The target was an HTH cro/C1-type domain-containing protein from Gammaproteobacteria.

Target sequence: MTICNNCLSKSIEVLSAQETVKYKGKEIPFLIEYSLCSDCAHEFVSSEQVSNNDTRLRDYKKSIDGLLTSEEIRQARRQLKLTQEQASLVFGGGKNAFSKYERDEVSQSKAMDKLIRTCLHHPGAFKDLLQDAGISERT

Starting antibody Fv, numbered sequentially along each chain: VH: EVQLVESGGGLVQPGGSLRLSCAASGFFIGRASMHWVRQAPGKGLEWVGWIYRRIGLTDYADSVKGRFTISADTSKNTAYLQMNSLRAEDTAVYYCARVYNQVDYWGQGTLVTVSS VL: DIQMTQSPSSLSASVGDRVTITCRASQDIDDELAWYQQKPGKAPKLLIYSGEKLASGVPSRFSGSGSGTDFTLTISSLQPEDFATYYCQQQEVFPLTFGQGTKVEIK

The predicted pose of the binder on its target:
Amino acid sequence: MTICNNCLSKSIEVLSAQETVKYKGKEIPFLIEYSLCSDCAHEFVSSEQVSNNDTRLRDYKKSIDGLLTSEEIRQARRQLKLTQEQASLVFGGGKNAFSKYERDEVSQSKAMDKLIRTCLHHPGAFKDLLQDAGISERT
Amino acid sequence: EVQLVESGGGLVQPGGSLRLSCAASGFFIGRASMHWVRQAPGKGLEWVGWIYRRIGLTDYADSVKGRFTISADTSKNTAYLQMNSLRAEDTAVYYCARVYNQVDYWGQGTLVTVSS
Amino acid sequence: DIQMTQSPSSLSASVGDRVTITCRASQDIDDELAWYQQKPGKAPKLLIYSGEKLASGVPSRFSGSGSGTDFTLTISSLQPEDFATYYCQQQEVFPLTFGQGTKVEIK
Repeated sequence: MTICNNCLSKSIEVLSAQETVKYKGKEIPFLIEYSLCSDCAHEFVSSEQVSNNDTRLRDYKKSIDGLLTSEEIRQARRQLKLTQEQASLVFGGGKNAFSKYERDEVSQSKAMDKLIRTCLHHPGAFKDLLQDAGISERT
Repeated sequence: EVQLVESGGGLVQPGGSLRLSCAASGFFIGRASMHWVRQAPGKGLEWVGWIYRRIGLTDYADSVKGRFTISADTSKNTAYLQMNSLRAEDTAVYYCARVYNQVDYWGQGTLVTVSS
Repeated sequence: DIQMTQSPSSLSASVGDRVTITCRASQDIDDELAWYQQKPGKAPKLLIYSGEKLASGVPSRFSGSGSGTDFTLTISSLQPEDFATYYCQQQEVFPLTFGQGTKVEIK
């Protein structure tokens, strides 16, 4: 996607600008990616750039929502000694759920978030979920 | 600019205790994965343990579990390694580190010597 | 715990040589493997993360490959400043574990 939506030029420069994004009454400092047409000087945000900006923003929004961020999910999974695939089997959410959470493609539900947190602090609960998923504890 | 500075190393007798500090600047440690890694003289690297303060998680290598405690004081932006019941094999340079995607940050290390 | 076995433990090579160091994990770690360089008296420095991705500021003569259990660090044309000890580290699950290291000496 490299075509100007004003003049159809292919001479597009990808730029970044510092923004302050408001979310639930809080301000997030955020570096937004956008496009500048070299031929007509039109500034725009492509649909791909909208998606990518949203992905990069999601960790800030997760933090404000009281959810584990992408890095926090990765570290929690590491502590529970699960691969991404195993975590999806243990916690549910579908085959690729943890890959998506850790890449910030989607946010986990509050229920999923609480389940992960419960297992981090309560080994007995985690052991039950491992058993239900047919996964042996790592030794 | 990110900087990590360890301090608190020194000579201690076996069975003694010592607390190491890792002062961080350039980022907030409350939302960072903070690690301790040690290296005995002439030996390889050994992961000691880890803390993530915001979600209240720690973990330790089996070699130090029960003897070492990692903590963080977010008001001072400083992580700590409390070492109790020290043994000769704990003699090492201790590093604190934050590994972050394509960039890592390490302190300079502080030497702990456990000797009679 | 995932054990990391690194080979060789040491090697000598001439400037300009291609150097290859291998690392084997006791379990599948996908691509969660880092390579570190450590010079005497210094903290380790990240070279490669996620098995093959070059860290910021690292010369392109360094490359990583592999996934699953077998990983390789390659220095395509050894330079005098590459005298160091190299470590692999799995980052898939805690505890994080290092290989025992490979000391590279320049002839």

All structures and binding outcomes here were predicted by a model, not measured.

Trial 1 combined VH Y52L in CDR-H2 with VL P95R in CDR-L3, and it ranked worse than the starting design. The edits removed an aromatic ring and exchanged a rigid proline for a flexible, positive residue. Neither design could be placed reliably on the target, so no contacts explained the result.

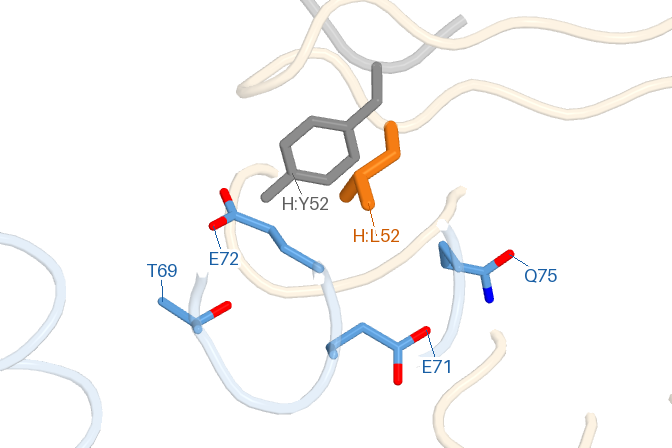
VH Y52L near target Thr69, Glu71, Glu72 and Gln75, with the old side chain gray, the new one orange and target residues blue. Here and below, any dashes link polar atoms that lie close in one sampled model; a bond that most other predictions lack is treated as absent in the text.

In trial 2, VH L57R and VL F94Y were disfavored by the calculation. They added a positive charge to CDR-H2 and a hydroxyl to CDR-L3, but the binding geometry remained uncertain, and neither could be blamed alone.

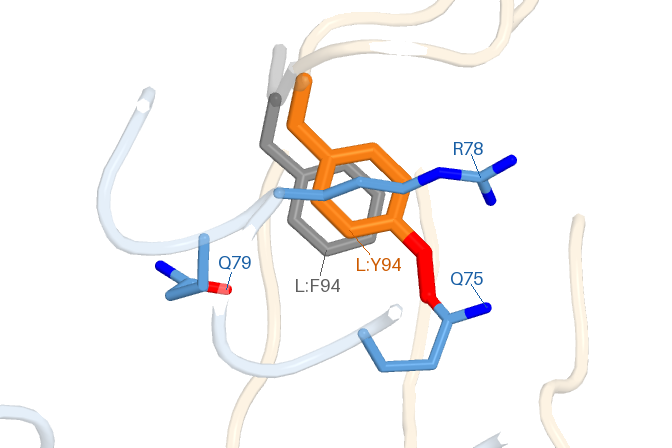
VL F94Y beside target Gln75, Arg78 and Gln79.

Trial 3 paired VH R54Q with VH L57F, and the modelled interaction got weaker. CDR-H2 lost a charge and gained a bulky ring, again with no dependable structure to interpret. The starting design remained the parent sequence.

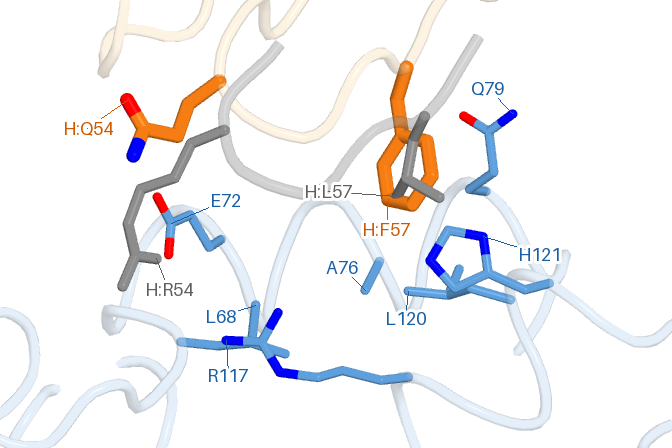
VH R54Q and L57F among target residues including Glu72, Gln79, Arg117 and Leu120.

With VL E92Q and VL F94Y, trial 4 ranked better and became the parent sequence. A defined binding arrangement now emerged. VL Gln92 rested against target Thr83 and hydrogen-bonded to target Arg138. VL Tyr94 hydrogen-bonded to target Gln75, lay against target Arg78 with a bond between their backbones, and made a backbone hydrogen bond with target Lys81.

Tyrosine keeps phenylalanine's ring and adds a hydroxyl, which plausibly suited this polar patch. However, F94Y had also been part of the losing pair in trial 2, so the gain could not be assigned to it alone.

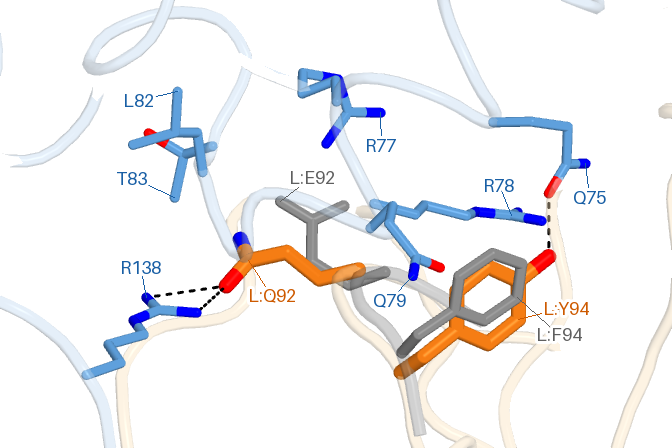
VL E92Q and F94Y with target residues including Gln75, Arg78, Thr83 and Arg138.

Trial 5 introduced VH Y52F and VL P95R and ranked far worse. In the parent sequence, VH Tyr52 sat against target Glu72 and hydrogen-bonded to it, while VL Pro95 only grazed target Lys81. The variant had no reliable placement. Losing the hydroxyl may have been costly, or arginine may have disturbed CDR-L3 beside a positively charged surface.

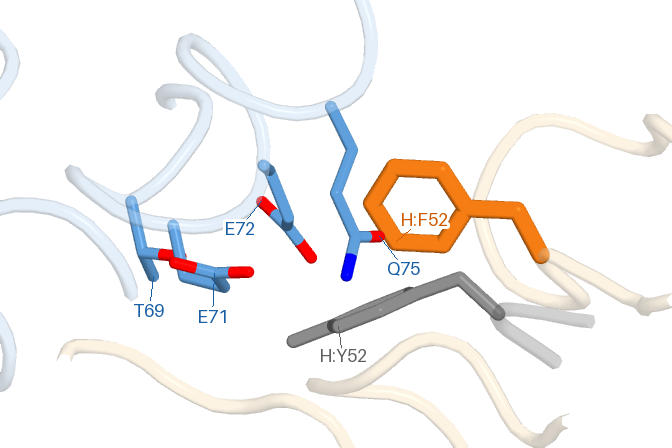
VH Y52F near target Thr69, Glu71, Glu72 and Gln75.

VH Y52N and VH I55R, in trial 6, made the modelled interaction much weaker. Both original side chains had leaned on target Glu72, and after their replacement the model found no convincing arrangement. Asparagine was perhaps too short to stand in for tyrosine, and any attraction between arginine and that glutamate did not rescue the pair.

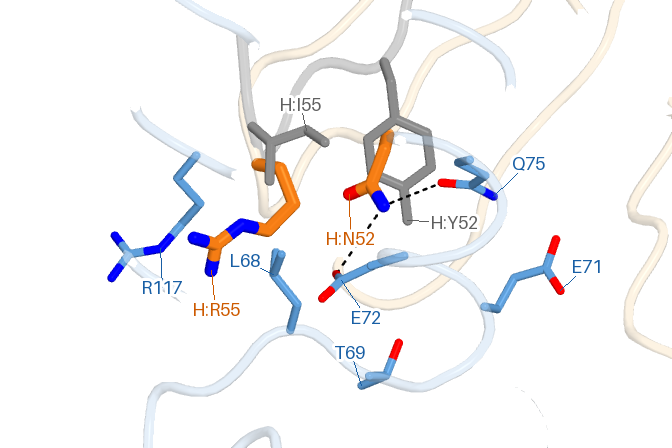
VH Y52N and I55R with target residues including Leu68, Glu72 and Arg117.

Trial 7 tested VH R31K in CDR-H1 with VH R54S and ranked about the same, so the parent sequence was kept. VH Lys31 preserved the arginine's salt bridge to target Glu72 but lost its hydrogen bond to target Ser63. VH Ser54 gave up a salt bridge to the same glutamate and hardly reached it, but also removed a positive charge close to target Arg117. Relief of that repulsion may have offset the lost bonds.

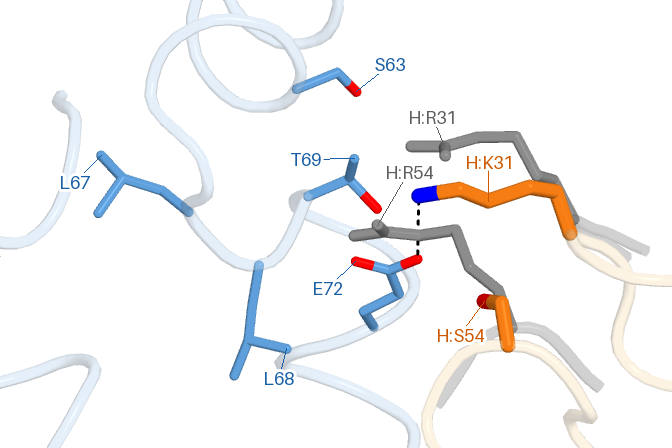
VH R31K and R54S near target Ser63, Leu67, Leu68, Thr69 and Glu72.

In trial 8, VH S33R with VH R54E was strongly disfavored by the calculation. VH Ser33 had hydrogen-bonded to target Gln75, and VH Arg54 had paired with target Glu72. The new contacts could not be established, but a large arginine could have crowded the serine's site, and the new glutamate could have repelled target Glu72.

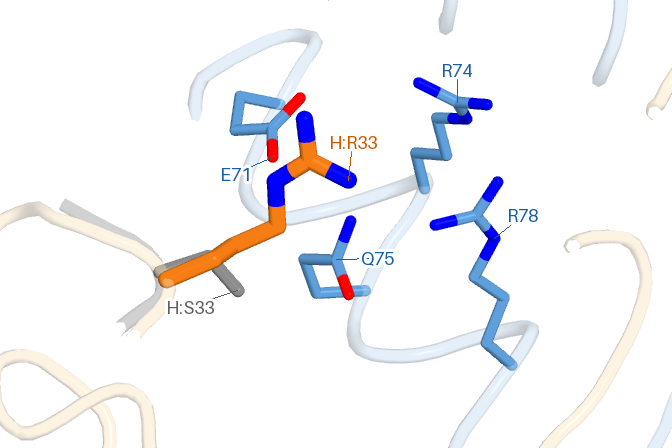
VH S33R beside target Glu71, Arg74, Gln75 and Arg78.

Trial 9, carrying VH R54K and VH I55A, ranked far worse and lacked a trustworthy binding geometry. Lysine kept the charge needed for a salt bridge to target Glu72, though not arginine's broad hydrogen-bonding group. Alanine removed most of the side chain that had nestled against that glutamate. Charge alone was apparently not enough for this loop.

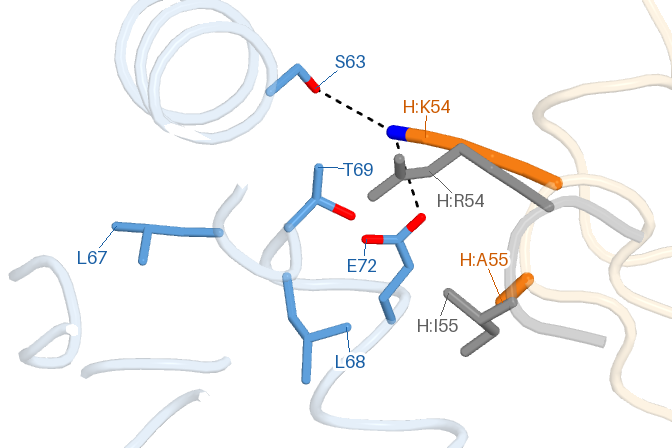
VH R54K and I55A near target Ser63, Leu67, Leu68, Thr69 and Glu72.

When trial 10 made VL Q91R and VL Y94W, the modelled interaction got far weaker. Both original residues had formed backbone hydrogen bonds with target Arg78, and the variant could not be positioned with confidence. The added arginine may have repelled that residue, while tryptophan may have fitted poorly where tyrosine had bonded to target Gln75.

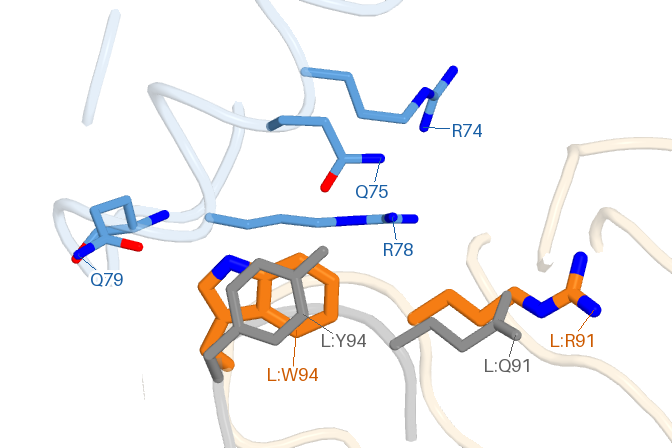
VL Q91R and Y94W with target Arg74, Gln75, Arg78 and Gln79.

Trial 11 joined VH R31K to VL V93I and was favored by the calculation, so both edits entered the parent sequence. VL Val93 had touched target Lys81, and isoleucine, one carbon larger, reached target Arg138 as well. VH Lys31 merely brushed target Ser63, without the arginine's hydrogen bond to it or salt bridge to target Glu72. The extra packing was the likelier source of the gain, although no variant isolated it.

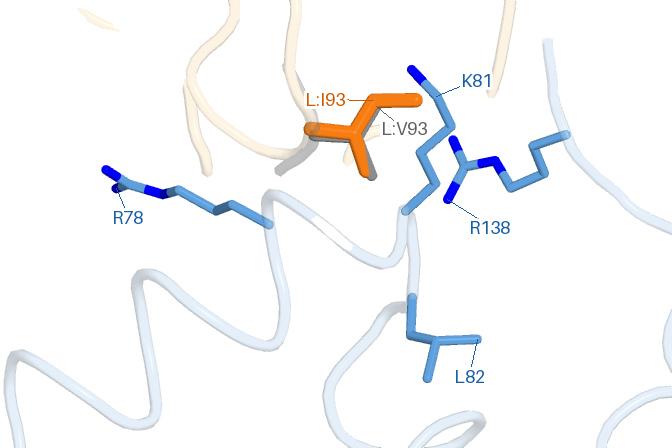
VL V93I among target Arg78, Lys81, Leu82 and Arg138.

VL Y94I and VL L96W ranked worse in trial 12. VL Ile94 retained the backbone bond and packing with target Arg78, but lost tyrosine's contacts with target Gln75, Gln79 and Lys81. Neither residue at VL position 96 made lasting contact with the target.

Elsewhere, VH gained contacts with target Gln75 and Gln79, while VL Asp1 and Gln92 lost hydrogen bonds to target Thr139 and Arg138, respectively. A purely hydrophobic side chain seemed to do only part of tyrosine's job.

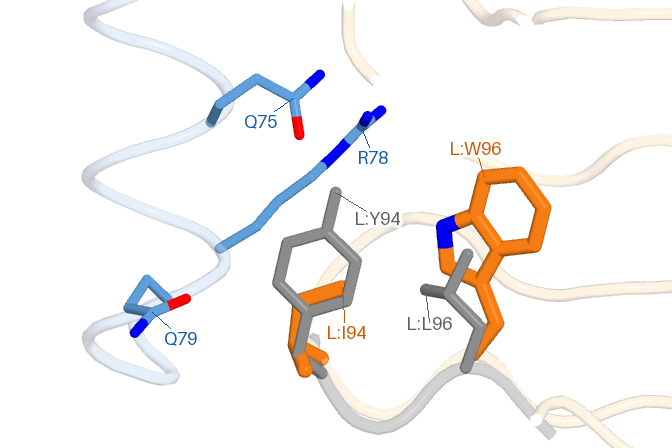
VL Y94I and L96W beside target Gln75, Arg78 and Gln79.

Trial 13 brought together VL Y94Q and VL P95D, giving a weaker modelled interaction. In place of tyrosine's network, VL Gln94 only leaned on target Lys81, and VL Asp95 lost proline's faint contact with that lysine. The effects spread: VL Glu32 and Gln92 changed partners, VL Asp1 lost its backbone bond, and VH Lys65 came near the like-charged target Lys81. Removing both the aromatic ring and the proline probably shifted how the antibody sat.

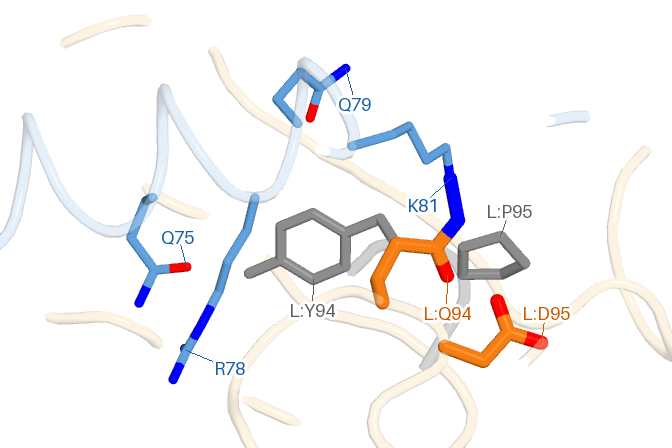
VL Y94Q and P95D near target Gln75, Arg78, Gln79 and Lys81.

In trial 14, VH Y52R plus VL Y94Q was heavily disfavored by the calculation. The edits removed the tyrosines bonded to target Glu72 and Gln75, and no credible complex was predicted. As in earlier trials at these positions, the loss was consistent with a need for both ring and hydroxyl.

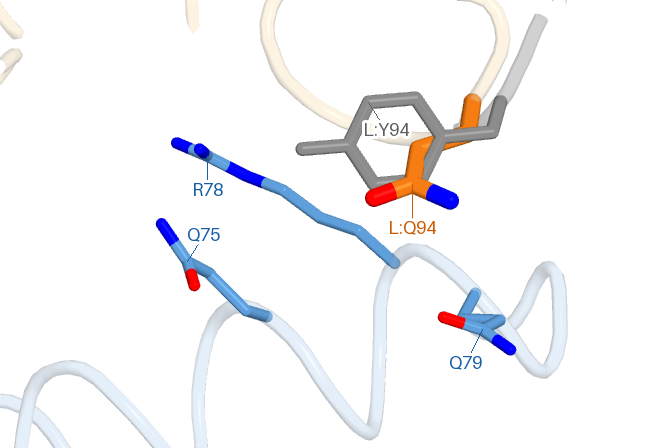
VL Y94Q with target Gln75, Arg78 and Gln79.

Trial 15 combined VH L57V with VH Q102P in CDR-H3 and ranked far better, becoming the parent sequence. The shorter VH Val57 kept leucine's packing against target Gln79 and Leu120 but no longer reached target Gln75. Neither glutamine nor proline at VH position 102 engaged the target consistently.

New hydrogen bonds linked VH Trp50 to target Gln79 and VH Arg54 to the backbone of target Leu67. VH Ile55 gained a backbone hydrogen bond with target His121, while VH Thr58 lost one with target Gln79. Valine may have let CDR-H2 settle more snugly, and proline may have helped indirectly by stiffening CDR-H3, but their contributions could not be separated.

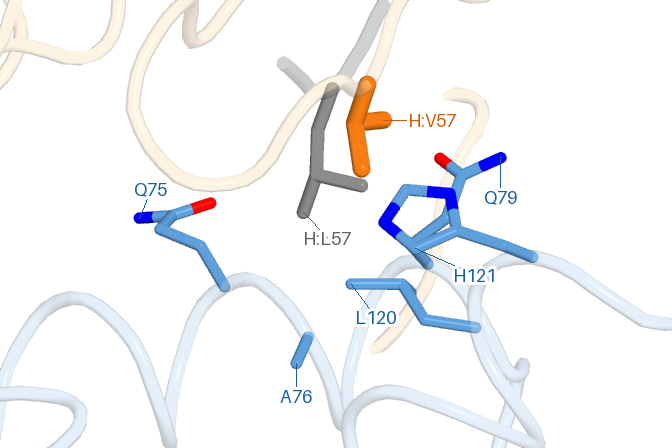
VH L57V among target Gln75, Ala76, Gln79, Leu120 and His121.

The best design overall carried VH R31K, L57V and Q102P, together with VL E92Q, V93I and F94Y. It ranked far better than the start, and its interface was predicted with moderate confidence.

Final sequence: VH: EVQLVESGGGLVQPGGSLRLSCAASGFFIGKASMHWVRQAPGKGLEWVGWIYRRIGVTDYADSVKGRFTISADTSKNTAYLQMNSLRAEDTAVYYCARVYNPVDYWGQGTLVTVSS VL: DIQMTQSPSSLSASVGDRVTITCRASQDIDDELAWYQQKPGKAPKLLIYSGEKLASGVPSRFSGSGSGTDFTLTISSLQPEDFATYYCQQQQIYPLTFGQGTKVEIK

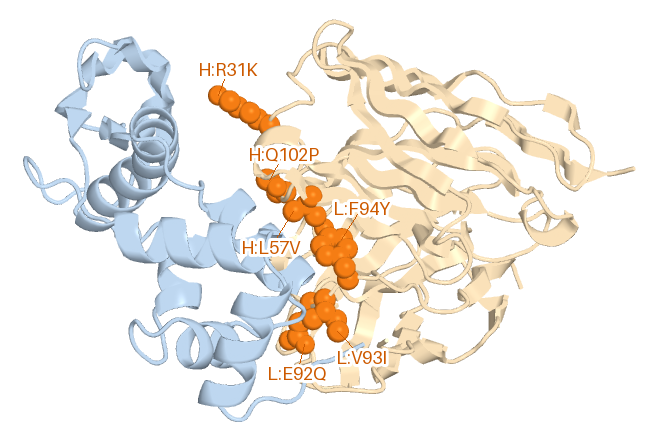
The final complex, with the target pale blue, the binder pale orange and side chains that differ from the start as orange spheres.

The predictions favored a binder that held this target mainly through CDR-H2 and CDR-L3. Around target Glu72, they favored a hydrogen-bonding aromatic at VH Tyr52 and hydrophobic bulk at VH Ile55. VH Arg54 added a salt bridge there, though serine was tolerated in one pairing. Target Gln79 was met by hydrogen bonds from VH Trp50 and Asp59, and by the compact VH Val57, which also touched target Leu120.

On the light chain, the favored arrangement had VL Tyr94 spanning target Gln75, Arg78, Gln79 and Lys81, with the hydrophobic VL Ile93 against target Lys81 and Arg138. The acidic VL Glu32 paired with target Arg77 and Arg78, and the neutral VL Gln27 and Gln91 added hydrogen bonds.

The calculation disfavored every pair that replaced either of these tyrosines, VH Ile55 or VL Pro95, and every pair that introduced an arginine. Because edits always came in pairs, these were changes to be wary of rather than individually established causes.